# Nanobody variants against a bacterial HicB-related protein

The nanobody covered a mixed surface on this bacterial HicB-related protein. Strands and their adjoining loops offered backbone groups for hydrogen bonding, while a helical stretch ran from charged and polar side chains to a hydrophobic patch.

Target sequence: MDILNIGSHRAVVTYNSTTDMLRGEFLGLNGGADFYASDIPRLKAEGANSLAAFLDVCEENGIDP

Starting nanobody: QWQLVESGGGLVQAGGSLRLSCTASGRTFSNYTDGWYRQTAGNEREWVAFIYFSGSTEYADSVKGRFTISRDNAKNTVYLQMNSLKPEDTAVYYCARIVSSILGYPGNVYWGQGTPVTVSS

The predicted pose of the binder on its target:
């Protein structure tokens, strides 16, 4: 199990053979969130975008992250 | 249901151009990444271009500088502009939408049925 750090959060990294992409899935987020990219540097960038979007939706809807 | 429909394929001479379109029907709360893949007979499908949720783009080395992916969110459509086409670009082109999971909503990968592109020498 490979772990990627996104700011103060952690994600599990796996390979998706159907899309030939890496998948990141956050640990500890309410209801989860995942993100995809072709390599680790891009996956880190997409993870940051995924986290920001997740937190925005939580704030807008009064959901605990 | 969720469907992706490709169009714009056909026969073109080497050096020519084609623009592929992929229109998605359906709605999603979640983030998505869109991509174009291609497949030749007897080979595995290979990715060609991605446009990420962020809007960032990425291209396979074999198409860099010749192909451009773009997305029109108002029309729910993803495009692949293919310029300077070569015979080795001949393939069936598939669009894909990779929908992320978020807040308990499951993700999925949706595929179109493909549009054939033939580049004659």
């Amino acid at each position: 199990m490979d772990i990627l750090n996104i700011g103060s959060h952690r994600a599990v990294v796996t390979y998706n053979s159907t899309t030939d992409m890496l998948r990141g899935e956050f640990l500890g987020l309410n209801g989860g969130a995942d993100f995809y990219a072709s390599d680790i540097p891009r996956l880190k960038a997409e993870g940051a975008n995924s986290l920001a979007a997740f937190l925005d939706v939580c704030e807008e809807n009064g959901i605990d992250p | 249901q969720w469907q992706l429909v490709e169009s714009g394929g056909g026969l073109v001479q080497a050096g020519g151009s084609l623009r592929l379109s992929c229109t998605a029907s359906g709605r999603t709360f979640s983030n998505y990444t869109d991509g174009w893949y291609r497949q030749t007979a007897g080979n595995e499908r290979e990715w060609v271009a991605f446009i990420y949720f962020s809007g960032s783009t990425e291209y396979a080395d074999s198409v860099k500088g010749r192909f451009t992916i773009s997305r029109d969110n108002a029309k729910n459509t993803v495009y692949l502009q293919m310029n300077s086409l070569k015979p080795e670009d001949t393939a069936v082109y598939y669009c894909a939408r990779i929908v992320s999971s978020i807040l308990g909503y499951p993700g999925n990968v949706y595929w179109g049925q493909g549009t054939p592109v033939t580049v004659s020498s």

Residues are numbered sequentially along each chain, without an antibody numbering scheme. In the starting complex, CDR3 ran along target residues Gly31 to Asp34 and reached Phe54, Val57 and Ile63. CDR2 lay against target Met21, Ser38, Arg42 and Glu46, and framework aromatics covered target Thr18 to Asp20.

All structures and binding changes described here were computed, and none was measured experimentally. Each mutant was built on and compared with the working design, meaning the best sequence up to that point.

## 1. Asn31→Arg/Glu58→Asp

Asn31 in CDR1 only grazed target Ser50 and Ala53. Glu58 in CDR2 hydrogen-bonded to target Ser38 and formed a salt bridge with Arg42, but lay near the negative charge of Asp39.

The predicted effect was positive, and both replacements entered the working design. Arg31 rested against target Ala53, while Asp58 kept the bonds to Ser38 and Arg42 without the close approach to Asp39. The shorter acid may have eased repulsion, although this pair could not show which replacement mattered.

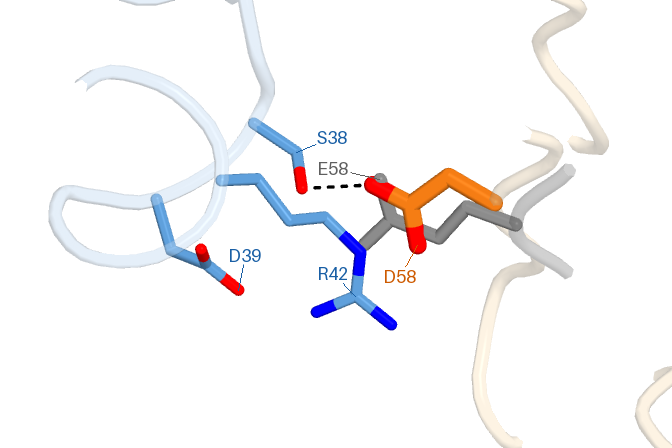
Glu58→Asp, with the old side chain in gray, the new one in orange, and target Ser38, Asp39 and Arg42 in blue. Each close-up shows one of several predicted models, with close polar atoms joined by dashes; the discussion ignores those that don't recur across predictions.

## 2. Leu103→Arg

Leu103 in CDR3 leaned on target Phe54, and its backbone bonded to target Gly31 and Gly32. This mutant came out behind in the prediction. Arginine merely brushed target Asn30 and Gly32, and its CDR3 neighbours Ile102 and Gly104 also lost contacts. A charged group probably could not settle into the hydrophobic patch and disturbed the loop around it.

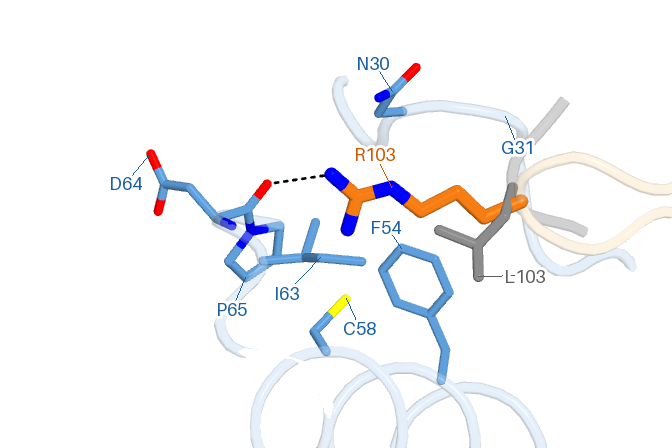
Leu103→Arg near target Asn30, Gly31, Phe54 and Ile63.

## 3. Ser54→Arg

Ser54 in CDR2 hydrogen-bonded to target Glu46 and touched Asn49. Arginine was predicted to be helpful and was carried forward. Its hydrogen bond went to target Asn49, with no salt bridge to Glu46, and binder Ser100 and Ser101 gained bonds to the backbone of target Asp34. The benefit may therefore have been partly indirect.

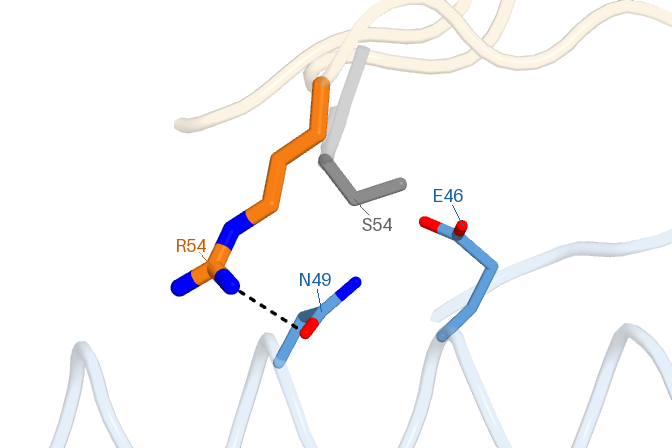
Ser54→Arg beside target Glu46 and Asn49.

## 4. Tyr52→His

The ring of CDR2 Tyr52 sat among target Met21, Ala37, Arg42 and Glu46, and its hydroxyl bonded to the Ser38 backbone. Histidine brought a large predicted loss. No reliable complex emerged, but a smaller, more polar ring would plausibly fill this site poorly and fall short of target Ser38.

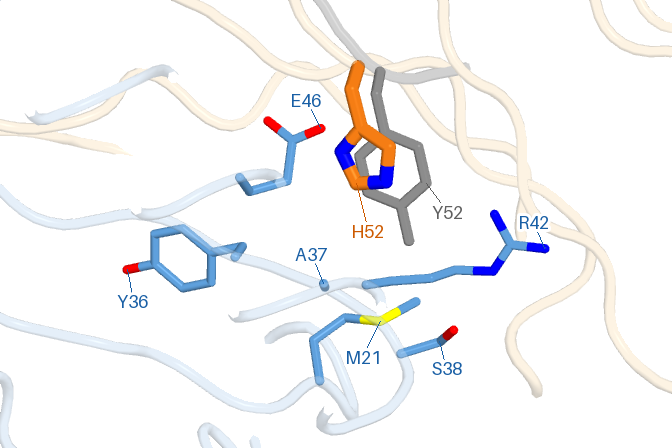
Tyr52→His among target Met21, Ala37, Ser38, Arg42 and Glu46.

## 5. Leu103→Gly

In the working design, Leu103 now contacted target Phe54 and Val57, with a backbone bond to Gly32. The predicted effect of glycine was strongly negative, and the nanobody could not be placed with confidence. Removing the side chain presumably uncovered the hydrophobic patch and made CDR3 more flexible.

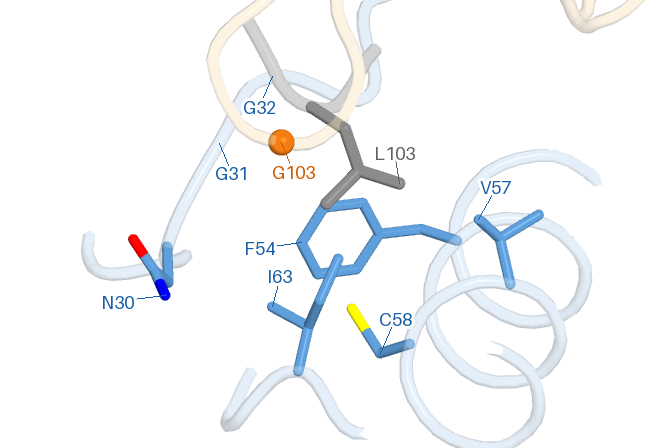
Leu103→Gly facing target Gly32, Phe54, Val57 and Ile63.

## 6. Leu103→Asp

The same leucine, lying against target Phe54 and Val57, was exchanged for a short acid. This was expected to hurt binding badly, and there was no dependable pose to inspect. Aspartate branches much as leucine does, but stripping water from a carboxylate against a nonpolar surface was likely too costly.

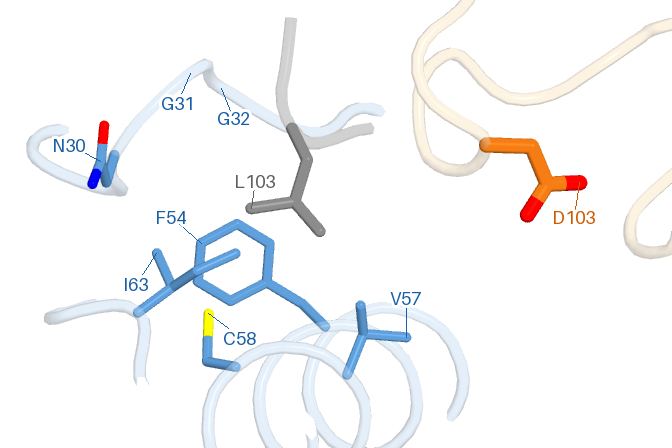
Leu103→Asp laid onto the earlier design's pose, near target Phe54, Val57 and Ile63.

## 7. Ser101→Asn

Ser101 in CDR3 hydrogen-bonded to target Asp34 through both its backbone and its hydroxyl. The mutant fell far behind in the prediction. Asparagine preserved the bonds made by the binder backbone but lost those of the side chain, and binder Arg31 left target Asn49. The short hydroxyl apparently had a geometry that the longer amide could not reproduce.

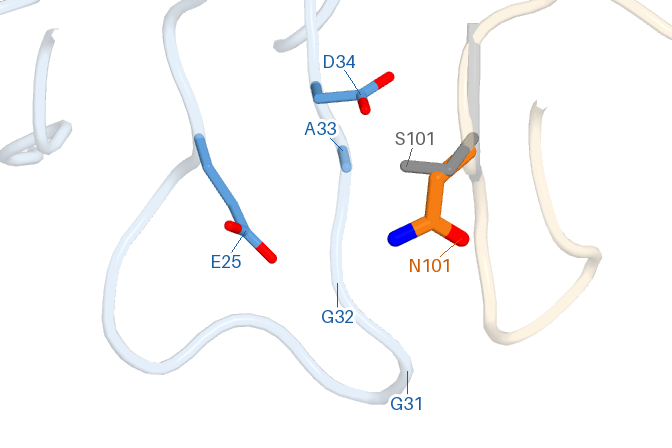
Ser101→Asn alongside target Gly32, Ala33 and Asp34.

## 8. Leu103→Ile/Val109→Asn

Both positions lay in CDR3, Leu103 against target Phe54 and Val57, and Val109 against target Thr19. Together the replacements were predicted to be very harmful, and the binding mode became uncertain. Altered branching at 103, added polarity at 109, or both could have been responsible.

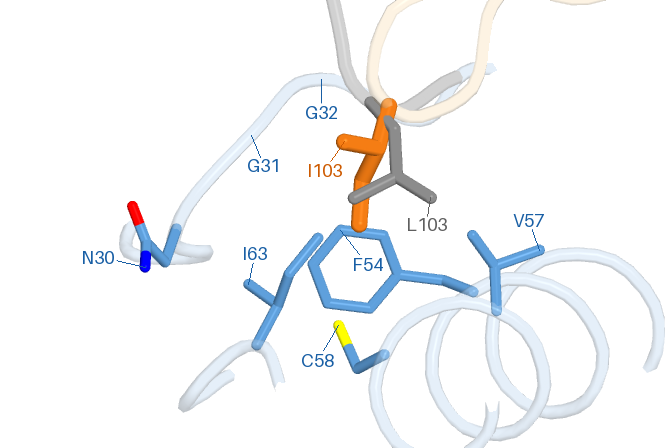
Leu103→Ile near target Phe54, Val57 and Ile63.

## 9. Ser101→Pro

Here proline took the place of the serine whose backbone and hydroxyl engaged target Asp34. A large predicted loss followed, without a trustworthy model of the complex. Proline has neither an amide hydrogen nor a hydroxyl, so it probably could not sustain the pairing with the target strand.

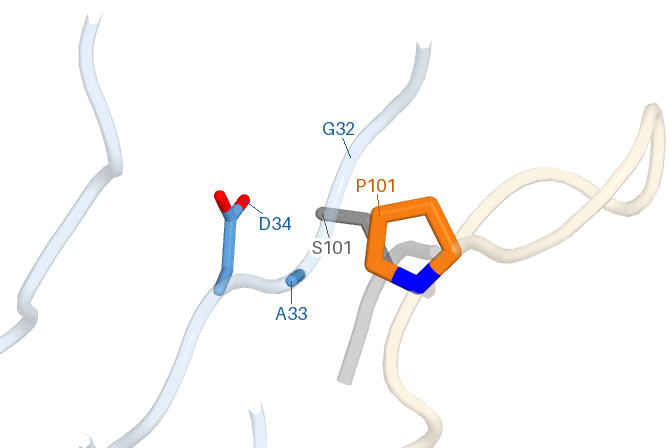
Ser101→Pro beside target Gly32, Ala33 and Asp34.

## 10. Ile98→Thr

Ile98, near the base of CDR3, packed against target Thr19 and Tyr36. Threonine came out far behind in the prediction and left the pose unresolved. It retains β-branching but is smaller and polar, which suggests that this position relied on nonpolar bulk.

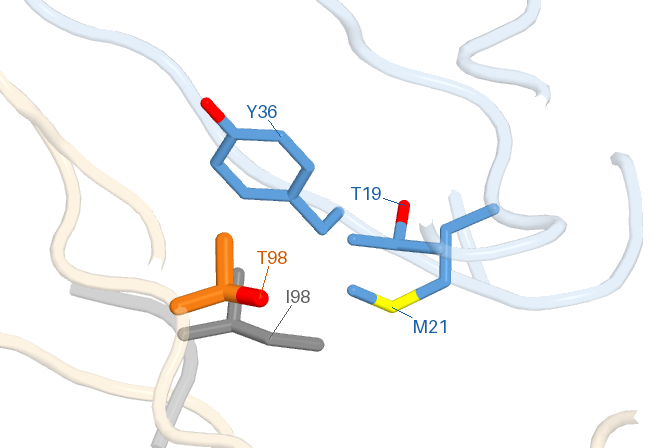
Ile98→Thr with target Thr19, Met21 and Tyr36.

## 11. Ile102→Met

Ile102 in CDR3 touched target Phe54. Methionine was predicted to be harmless but no improvement, so isoleucine stayed. The new side chain reached the same aromatic ring, and this contact seemed to accept more than one hydrophobic shape.

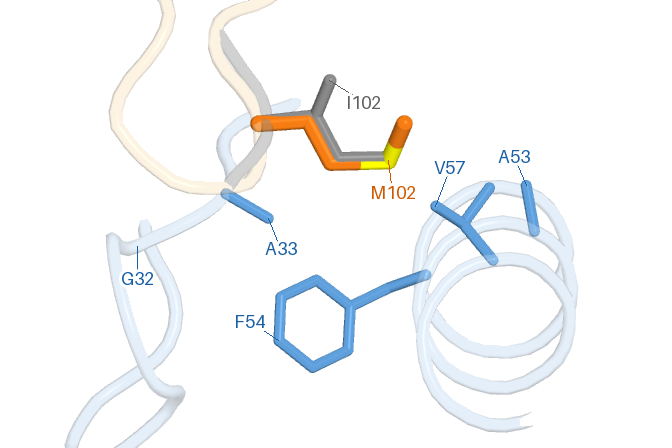
Ile102→Met near target Ala53, Phe54 and Val57.

## 12. Arg54→Gln/Ser100→Arg

Arg54 in CDR2 hydrogen-bonded to target Asn49, and Ser100 in CDR3 to the backbone of target Asp34. The predicted effect was sharply negative, with no convincing placement of the nanobody. Arginine may have been too large for the space beside the strand, but its effect could not be separated from that of the glutamine.

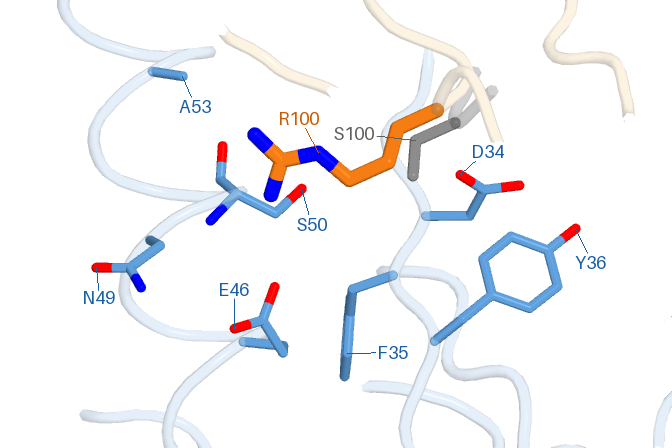
Ser100→Arg among target Asp34, Phe35, Tyr36 and Ser50.

## 13. Tyr52→Phe

This replacement removed only the hydroxyl through which Tyr52 bonded to the backbone of target Ser38. The predicted loss was large. Phenylalanine still touched target Met21, Ala37, Arg42 and Glu46, and binder Arg31 even gained a salt bridge to Glu46. With the ring contacts intact, the missing hydrogen bond was the likeliest cause, consistent with the histidine result.

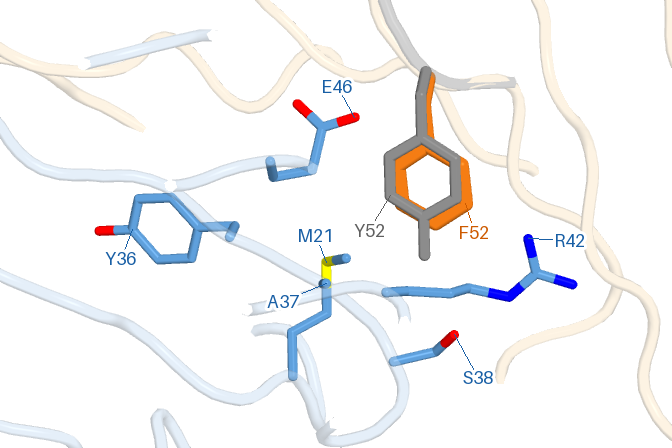
Tyr52→Phe among target Met21, Ala37, Ser38, Arg42 and Glu46.

## 14. Phe53→Pro

Phe53 in CDR2 had initially touched target Asn49 and Ala53, but had no persistent partner in the working design. Proline gave a predicted gain and was kept. It only skimmed target Glu46, while binder Arg31 formed a salt bridge with that residue. Proline's own contacts explained little, and it may have acted by restraining the CDR2 turn.

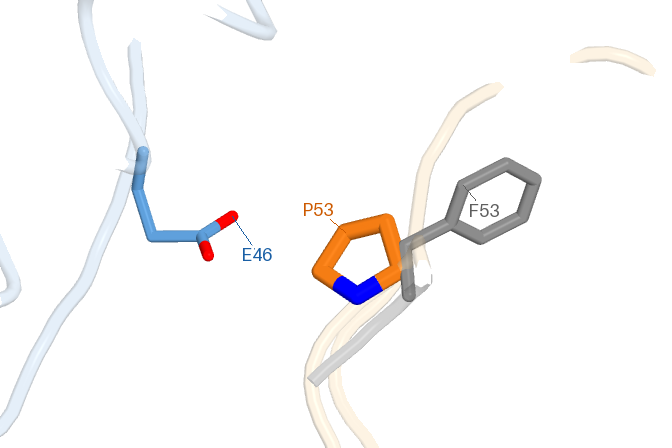
Phe53→Pro next to target Glu46.

## 15. Ser100→Lys/Ser101→Tyr

These adjacent CDR3 serines both hydrogen-bonded to target Asp34. Replacing them was expected to hurt severely, and no well-defined complex was obtained. Bulky side chains probably obstructed the close approach to the strand, though either replacement alone might have been enough.

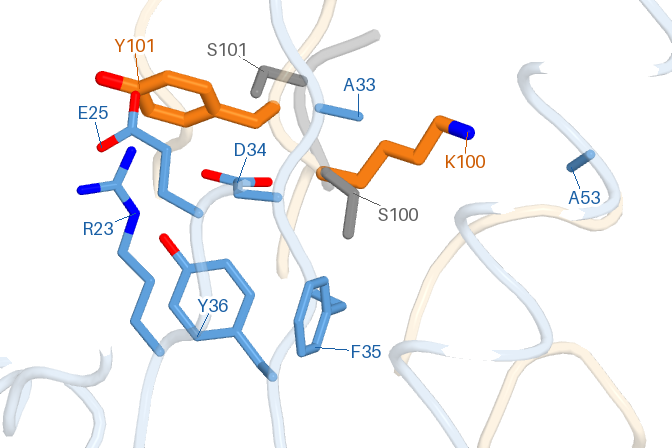
Ser100→Lys/Ser101→Tyr laid onto the earlier design's pose, near target Glu25, Asp34 and Tyr36.

## 16. Arg54→Ser

Arg54, which lay against target Asn49 and hydrogen-bonded to it, was returned to the starting serine. The mutant came out ahead in the prediction and became the working design. Serine bonded to target Glu46 again and still touched Asn49. Binder Arg31 traded its salt bridge for a hydrogen bond to target Asn49 and contact with Ala53.

The opposite exchange had been favored when binder residue 53 was phenylalanine. The preference at 54 thus appeared to depend on its neighbour, perhaps through the shape of the turn.

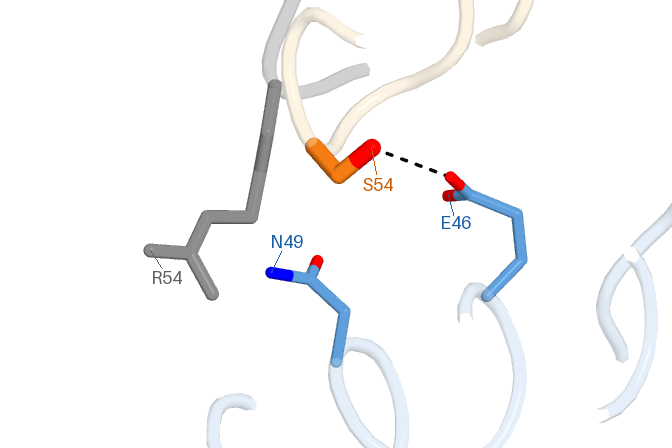
Arg54→Ser beside target Glu46 and Asn49.

## 17. Arg31→Gly

Arg31 in CDR1 reached target Asn49 and Ala53. The predicted effect of glycine was neutral, and arginine was retained. Gly31 made no lasting contact, so the arginine's interactions evidently added little in this background. That hints, without proving it, that Asp58 mattered more in the first mutant.

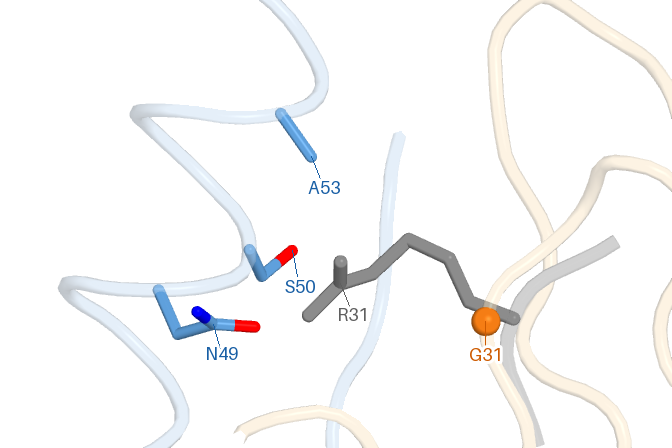
Arg31→Gly opposite target Asn49, Ser50 and Ala53.

## 18. Asp58→Gly/Leu103→Ile

Asp58 bonded to target Ser38 and Arg42, while Leu103 covered target Phe54, Val57 and Ile63. The pair was predicted to be highly harmful. Ile103 kept those hydrophobic partners, whereas Gly58 lost touch with the target and binder Ser100 lost its bond to target Asp34. The contacts pointed toward the missing aspartate, but isoleucine was also present in mutant 8 and could not be cleared.

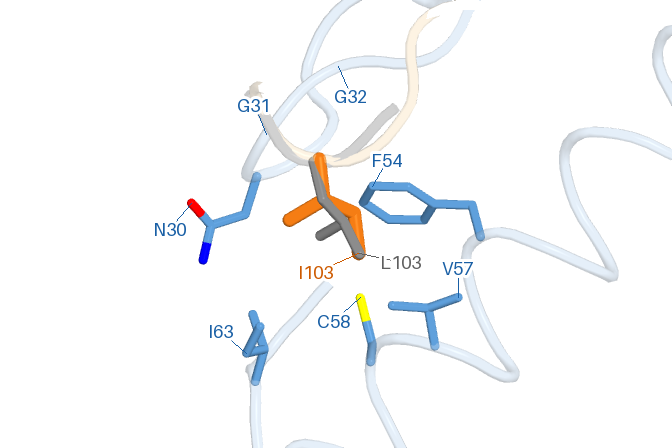
Leu103→Ile with target Gly31, Gly32, Phe54, Val57 and Ile63.

## 19. Ser56→Gly/Ile98→Phe

Ser56 in CDR2 made glancing contact with target Glu46, and Ile98 sat against target Thr19 and Tyr36. The result was a large predicted loss. Gly56 brushed target Arg42, and Phe98 added target Met21 to its partners. Meanwhile binder Tyr52 shifted its packing from target Met21 to Arg42, and binder Ser100 and Ser101 lost side-chain bonds to the target Asp34 backbone. The larger ring may have crowded its neighbours, although a more flexible CDR2 could also have contributed.

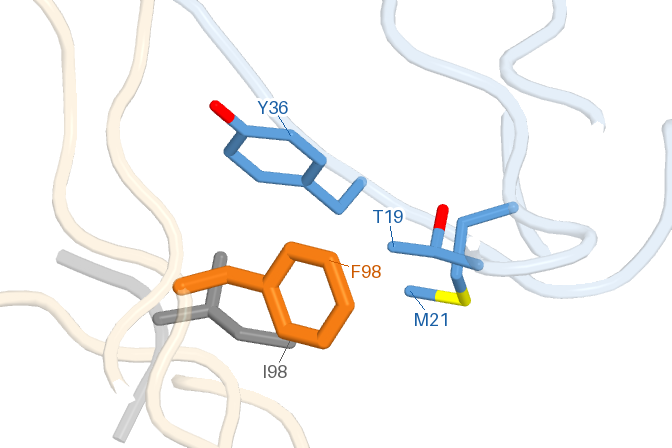
Ile98→Phe with target Thr19, Met21 and Tyr36.

## The resulting design

The best design was mutant 16, which differed from the start by Asn31→Arg/Phe53→Pro/Glu58→Asp. It came out far ahead of the starting nanobody in the prediction, with a confidently modelled interface.

Final nanobody: QWQLVESGGGLVQAGGSLRLSCTASGRTFSRYTDGWYRQTAGNEREWVAFIYPSGSTDYADSVKGRFTISRDNAKNTVYLQMNSLKPEDTAVYYCARIVSSILGYPGNVYWGQGTPVTVSS

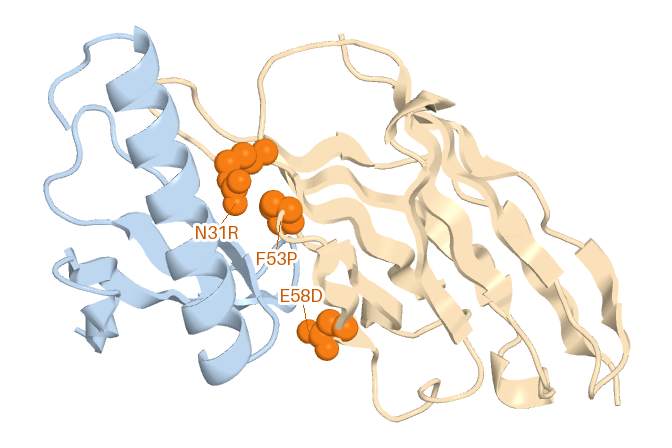
The whole final complex, with the target in pale blue, the binder in pale orange, and side chains that differ from the start as orange spheres.

## What this target wants from a binder

The predictions favored a CDR3 that paired closely with the target backbone from Gly31 to Asp34, using serine at binder position 101 and probably a small residue at 100. Hydrophobic side chains flanked this pairing: Ile98 against target Thr19 and Tyr36, and Leu103 against target Phe54, Val57 and Ile63. Position 102 accepted isoleucine or methionine.

In CDR2, they favored tyrosine at 52, whose hydroxyl reached the target Ser38 backbone, and proline followed by serine at 53 and 54. Aspartate at 58 appeared to suit target Ser38 and Arg42, though it was changed only in double mutants. The CDR1 side chain at 31 seemed dispensable.

The predictions argued against charge or glycine at binder position 103, asparagine or proline at 101, histidine or phenylalanine at 52, and threonine at 98. Extra bulk at 98, 100 or 101 also looked unfavorable, on the weaker evidence of paired replacements.